Client: The target is an acylphosphatase from Actinomycetes, with this sequence: MIARRFTVTGRVQGVGFRWAAQGEAERLGVVGRVRNRTDGAVEILAQGERAAMDEFASWLEHGPRFAQVADVDAEPVEPIDVDGFEITR

The starting nanobody is: QVQLVESGGGLVQAGGSLRLSCAASGFPVSRKSMAWYRQAPGKEREWVAAISAEDGSTKYADSVKGRFTISRDNAKNTVYLQMNSLKPEDTAVYYCYVFVRGDYWGQGTQVTVSA

Co-folded model of the target and the binder:
């Protein structure tokens, strides 16, 4: 199990990013949460098995169909104890 | 193009200090979160410390808090791990990590702390 905080920048808000990320996380067995930041970024706290997290990170590079992802930054963090993948404010 | 080269490992007695360096190329260390991991024989690689791209804030695993300090030098494009009050339990290969369109790891530098 590994945990990371992803910061996704670009044209990534208002394009269904949070809902698509939730769907992808659930498909992969990744838990955590996603939110829109006031600076226009999408922030994702994610935890899962290494292979699932690698695939999730790869998906974040592109996002949903209308997103234009400029950068994905990943910061390792301490493991979290959460049961699902939630959209938060 | 992205490369990470760790250095500064070695053999040190318990209570001693070492400073690890991670020279980065292919991206600016000022623009990416970076971290140190370590792997002891027979154990999984574990996170040790991170420095955030956003504001330079630092975070540490509980086992190293107060003893280790992560920092960066943007002019040298290098990240450091200052390790103080070393214990035999800190013996491991230490790896530098970054995510730039995928995970990148250095080859590691061995730290051995003798009792």
């Amino acid at each position: 199990m590994i945990a990371r905080r992803f910061t996704v920048t670009g044209r990534v808000q208002g394009v269904g990013f949070r809902w698509a990320a939730q769907g992808e996380a659930e498909r992969l067995g990744v838990v955590g949460r996603v939110r829109n930041r006031t600076d226009g970024a999408v922030e994702i706290l994610a935890q899962g098995e290494r292979a699932a997290m690698d695939e999730f990170a790869s998906w974040l590079e592109h996002g949903p169909r209308f997103a234009q992802v400029a950068d994905v930054d990943a910061e390792p963090v301490e493991p979290i104890d959460v049961d699902g993948f939630e959209i938060t404010r | 193009q992205v490369q990470l080269v760790e250095s500064g490992g070695g053999l040190v007695q318990a209570g001693g200090s070492l400073r690890l360096s991670c020279a980065a190329s292919g991206f600016p260390v000022s623009r990416k979160s970076m971290a140190w991991y370590r792997q002891a024989p027979g154990k999984e690689r574990e996170w040790v410390a991170a420095i955030s791209a956003e504001d330079g804030s630092t975070k540490y695993a509980d086992s190293v808090k107060g003893r280790f300090t992560i920092s960066r030098d943007n002019a040298k494009n290098t990240v450091y791990l200052q390790m103080n009050s070393l214990k035999p339990e800190d013996t491991a290969v230490y790896y530098c990590y970054v995510f730039v369109r995928g995970d990148y790891w250095g080859q590691g530098t061995q730290v051995t702390v003798s009792a």

Consultant: The structures and binding effects discussed here are a prediction model's best guesses, and none has been measured.

Client: Numbering sequentially along each chain, what does swapping the binder's phenylalanine 99 to tyrosine do?

Consultant: Phe99, in CDR3, rests against the target's Ala57, Glu61, Val72 and Ala74. The mutant is predicted to bind more tightly and becomes the best design so far. Tyrosine keeps the hydrophobic contacts and hydrogen-bonds to Glu61, so it probably suits a greasy patch with an acidic rim.

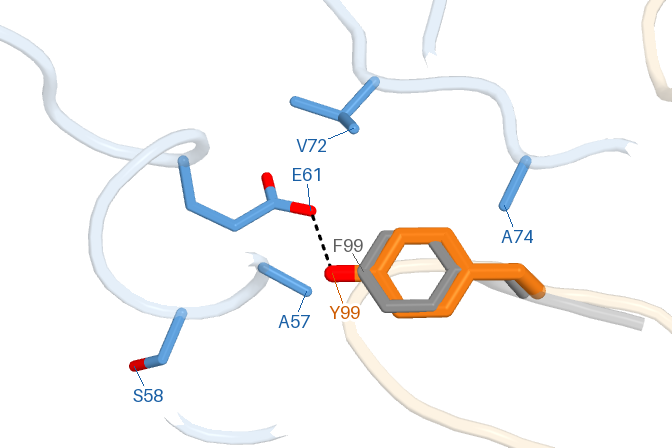
Phenylalanine 99 to tyrosine near the target's Ala57, Glu61, Val72 and Ala74, with the old side chain gray, the new one orange and target residues blue. Only one of the repeated predictions is pictured each time, with dashes for its possible hydrogen bonds; the text follows the consensus of the predictions, so the two can differ.

Client: With Tyr99 in place, what about arginine 101 to glutamate?

Consultant: This CDR3 arginine lies against the target's Glu61. The swap is predicted to be neutral and is not kept. Glu101 puts one acid near another, so the contacts don't explain why it is tolerated.

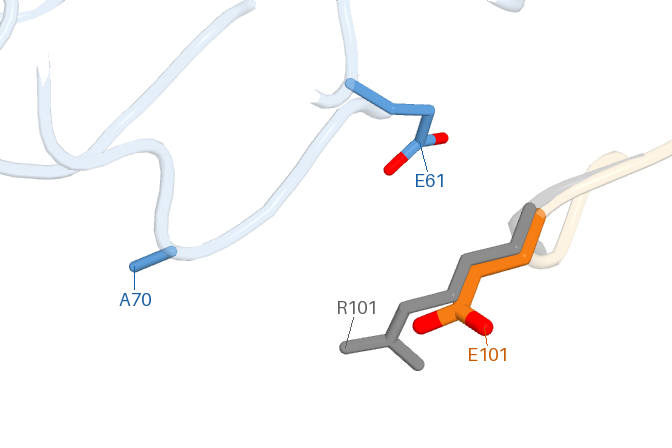
Arginine 101 to glutamate, with the target's Glu61 and Ala70.

Client: And lysine 32 to asparagine, in CDR1?

Consultant: Lys32 forms salt bridges with the target's Asp71 and Asp73 and hydrogen-bonds to the backbone of Val72. The modelled interaction gets much weaker. Asparagine only grazes Asp73, apparently lacking the reach and charge to engage this acidic strand.

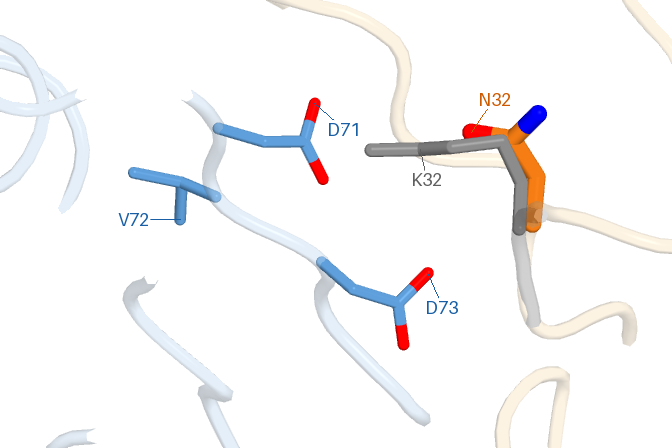
Lysine 32 to asparagine, with the target's Asp71, Val72 and Asp73.

Client: Next door, serine 33 to asparagine?

Consultant: Ser33 hydrogen-bonds to the target's Asp73 through both backbone and side chain, and touches Glu75. This mutant comes out far behind in the prediction. No reliable binding pose emerges, but there may be too little room for a larger side chain.

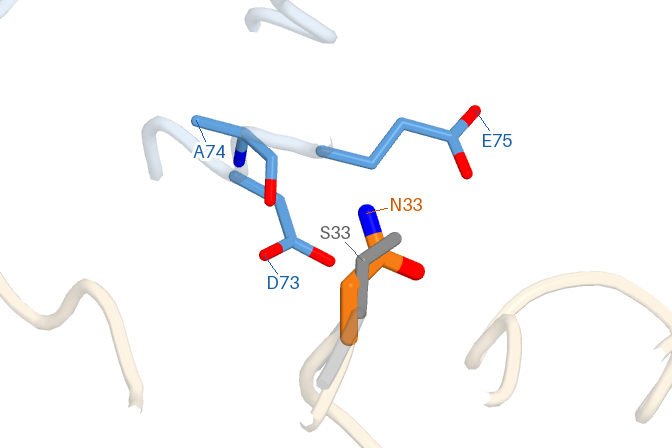
Serine 33 to asparagine, with the target's Asp73, Ala74 and Glu75.

Client: How does tyrosine 99 to aspartate fare?

Consultant: Tyr99 covers the target's Ala57, Val72 and Ala74 and bonds to Glu61. The swap is predicted to be strongly deleterious. The complex cannot be placed with confidence; presumably a short acid covers the patch poorly and repels Glu61.

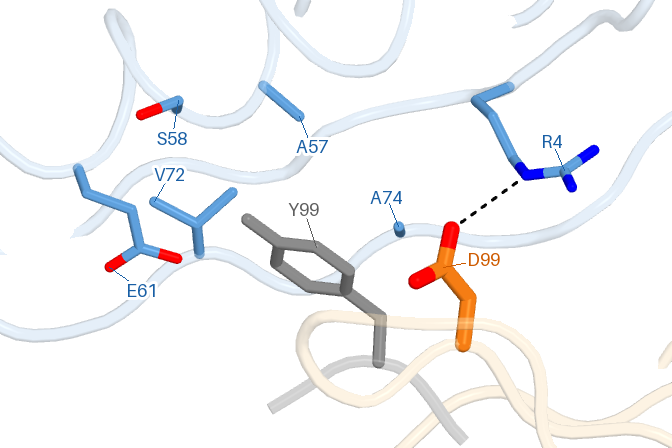
Tyrosine 99 to aspartate, with target residues including Ala57, Glu61, Val72 and Ala74.

Client: And tyrosine 99 to arginine?

Consultant: That replaces the same ring and its hydrogen bond to the target's Glu61. It is predicted to impair binding greatly. Arginine makes a salt bridge with Glu61 and still touches Ala57 and Ala74, but loses Val72, while the binder's Glu54 loses a salt bridge to the target's Arg5. Charge pairing seems a poor substitute for aromatic packing here.

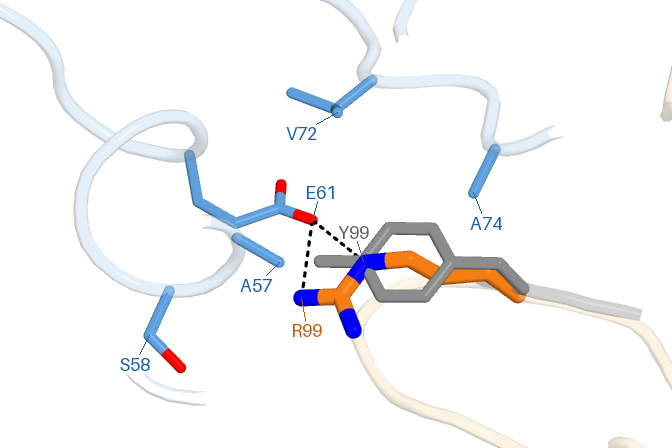
Tyrosine 99 to arginine, with the target's Ala57, Glu61, Val72 and Ala74.

Client: What about serine 33 to lysine?

Consultant: The serine sits against the target's Asp73 and Glu75, both acidic. The mutant is predicted to bind far more weakly. It has no trustworthy pose, though the result suggests that fit matters more here than complementary charge.

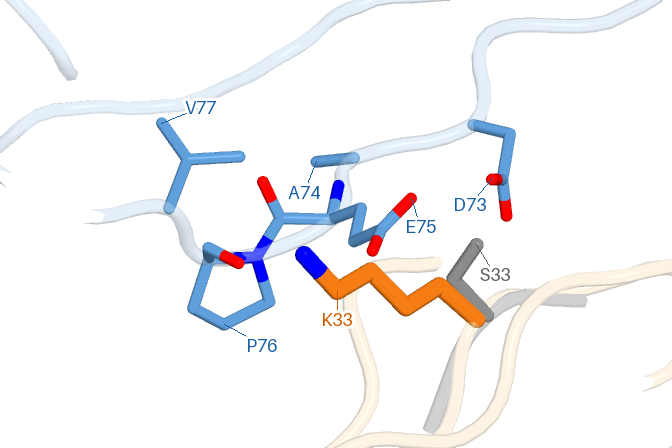
Serine 33 to lysine, laid onto the earlier design's pose beside the target's Asp73 to Val77.

Client: In CDR2, glutamate 54 to aspartate?

Consultant: The binder's Glu54 forms salt bridges with the target's Arg5 and Arg37, leans on Arg37 and lies near Glu43. Shortening it is predicted to be beneficial, so it joins Tyr99 in the best design so far. Aspartate keeps the salt bridges, and the binder's Arg101 now forms one with the target's Glu61. A less flexible acid may pair more readily with the arginines, though the contacts don't settle that.

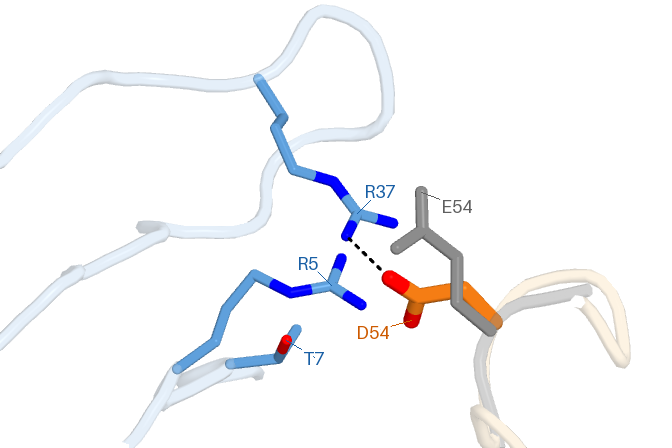
Glutamate 54 to aspartate, with the target's Arg5, Thr7 and Arg37.

Client: On that design, arginine 101 to leucine?

Consultant: Arg101 starts with its salt bridge to the target's Glu61. The modelled interaction gets weaker. Leucine touches Glu61 but offers it no polar partner.

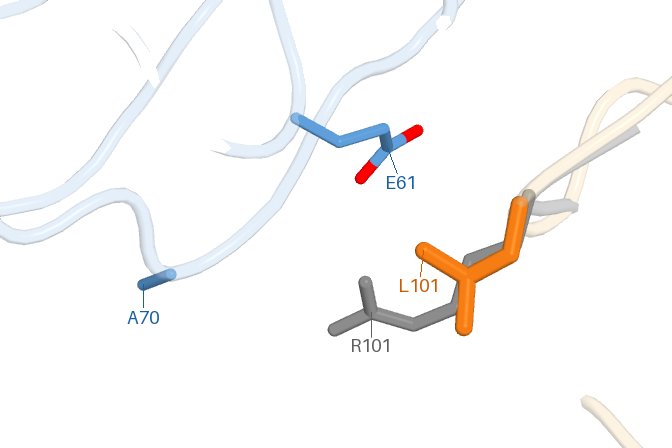
Arginine 101 to leucine, with the target's Glu61 and Ala70.

Client: What does serine 33 to asparagine do with the binder's Asp54 present?

Consultant: Ser33 still bonds to the target's Asp73 and touches Glu75. The swap is again predicted to be severely deleterious. No dependable pose appears, so the CDR2 change evidently does not compensate.

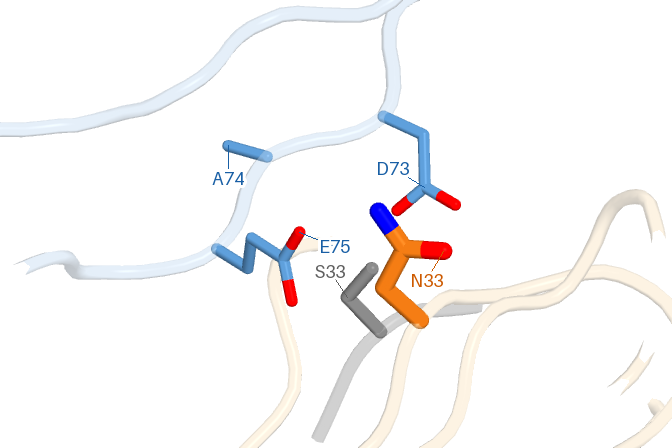
Serine 33 to asparagine in the Asp54 design, with the target's Asp73, Ala74 and Glu75.

Client: And arginine 101 to tyrosine?

Consultant: This also replaces the salt bridge to the target's Glu61, and the mutant comes out behind in the prediction. Tyrosine simply rests on Glu61. Since glutamate was tolerated earlier, the position may prefer a charged, well-hydrated side chain more than it needs that particular bridge.

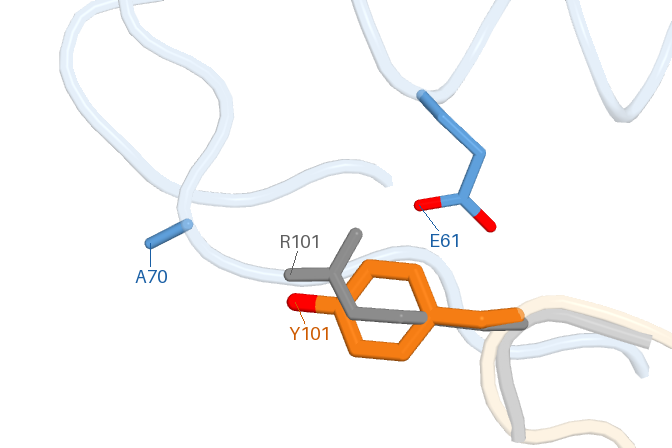
Arginine 101 to tyrosine, with the target's Glu61 and Ala70.

Client: How about aspartate 103 to glutamate?

Consultant: Asp103, in CDR3, pairs with the target's Arg4, close to the target's Asp54. Predicted binding hardly changes, so aspartate stays. Glutamate adds a salt bridge to the target's Arg50, but the binder's Arg101 loses its bridge to Glu61, and these effects may cancel.

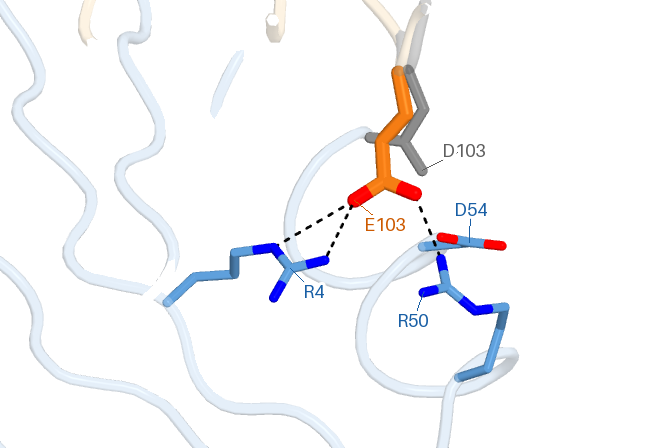
Aspartate 103 to glutamate, with the target's Arg4, Arg50 and Asp54.

Client: What happens with tyrosine 97 to leucine?

Consultant: Tyr97, in CDR3, hydrogen-bonds to the target's Arg4 and presses against Pro76. The swap is predicted to improve binding, and the best design so far now carries Leu97, Asp54 and Tyr99. Leucine only brushes Arg4 and Pro76, so direct contacts don't explain the gain. Perhaps less bulk lets the surfaces settle together.

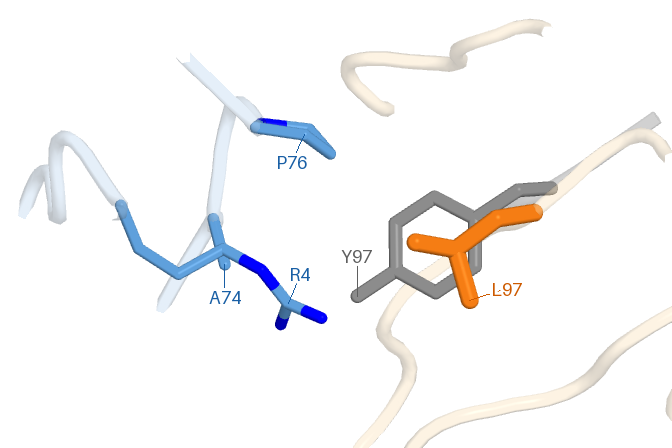
Tyrosine 97 to leucine, with the target's Arg4, Ala74 and Pro76.

Client: From there, alanine 50 to glycine?

Consultant: The binder's Ala50, in CDR2, makes only glancing contact with the target's Glu75 and Pro76. The swap is neutral in the prediction and is left out. Glycine has no lasting target contact, suggesting the methyl group contributes little.

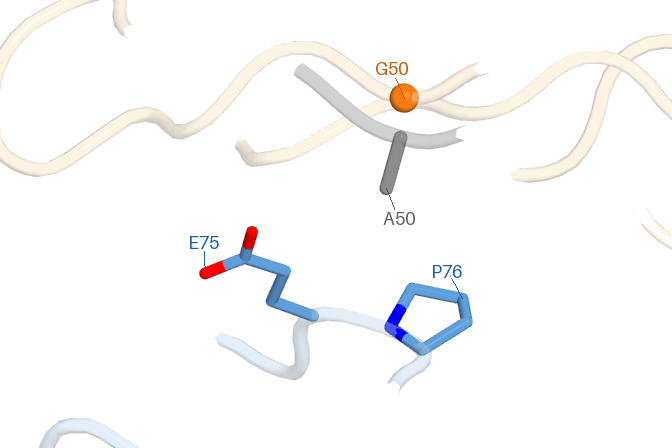
Alanine 50 to glycine, with the target's Glu75 and Pro76.

Client: And serine 33 to threonine?

Consultant: Serine is bonded to the target's Asp73 and nestled against Glu75. The mutant is predicted to bind more weakly. Threonine preserves those contacts, but the binder's Ser52 loses a hydrogen bond to Glu75, and its Trp47 loses touch with the target's Glu78. Even an extra methyl group may nudge the interface apart.

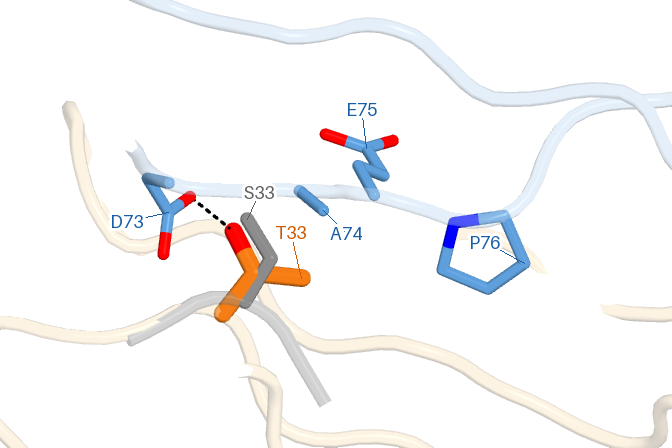
Serine 33 to threonine, with the target's Asp73 to Pro76.

Client: What about tyrosine 99 back to phenylalanine?

Consultant: Tyr99 still lies on the target's Ala57, Val72 and Ala74 and bonds to Glu61. Reverting is predicted to impair binding. The hydrophobic contacts remain while the hydrogen bond goes, which supports a real contribution from the hydroxyl in the model.

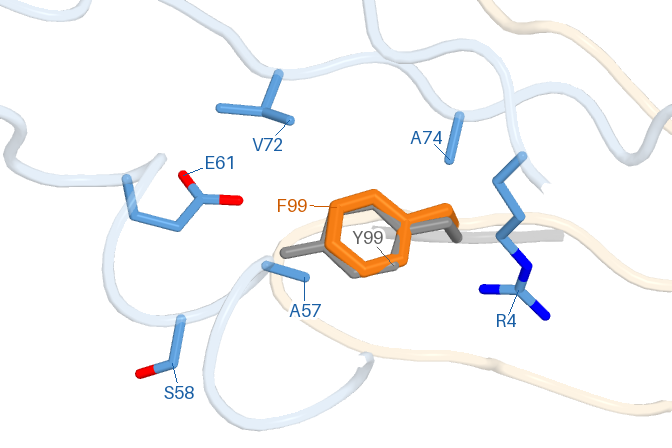
Tyrosine 99 to phenylalanine, with target residues including Ala57, Glu61, Val72 and Ala74.

Client: And lysine 32 to arginine?

Consultant: Here Lys32 pairs with the target's Asp71 and bonds to the backbone of Val72. The modelled interaction stays about as strong, and lysine is retained. Arginine makes the same contacts, so either long, positive side chain seems to serve.

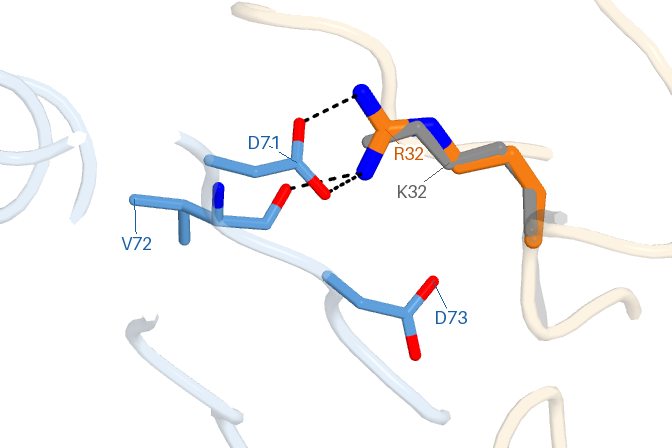
Lysine 32 to arginine, with the target's Asp71, Val72 and Asp73.

Client: Which design is best overall?

Consultant: The one combining glutamate 54 to aspartate, tyrosine 97 to leucine and phenylalanine 99 to tyrosine. It has a confidently modelled interface and is predicted to bind far more tightly than the start.

Its sequence is: QVQLVESGGGLVQAGGSLRLSCAASGFPVSRKSMAWYRQAPGKEREWVAAISADDGSTKYADSVKGRFTISRDNAKNTVYLQMNSLKPEDTAVYYCLVYVRGDYWGQGTQVTVSA

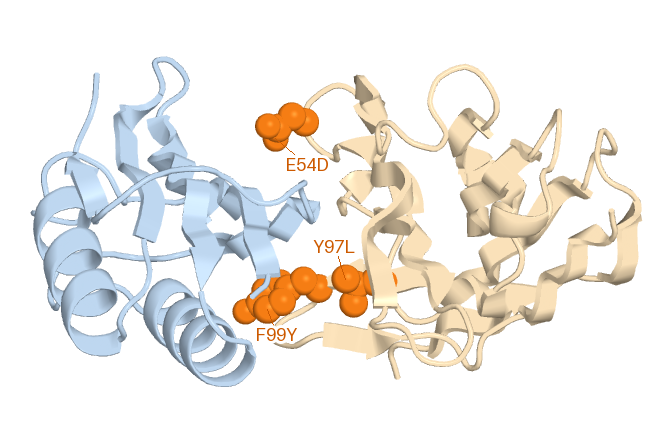
The final complex, with the target pale blue, the binder pale orange and the changed side chains as orange spheres.

Client: So what does this target want from a binder?

Consultant: The predictions favor a close fit along the target's stretch from Asp71 to Pro76, with a long, positive side chain at binder position 32 and a small serine at 33. At binder position 99 they favor tyrosine, covering the target's Ala57, Val72 and Ala74 while bonding to Glu61.

Around that core, they prefer aspartate at binder position 54, facing the target's Arg5 and Arg37, and leucine over tyrosine at 97. Either acid serves at 103, facing the target's Arg4. The binder's Ala35, Tyr37 and Trp47 rest on the target's Pro76, though no swap tests them.

The changes to avoid, by these predictions, are asparagine at 32, added bulk at 33, a charged side chain at 99, and leucine or tyrosine at 101.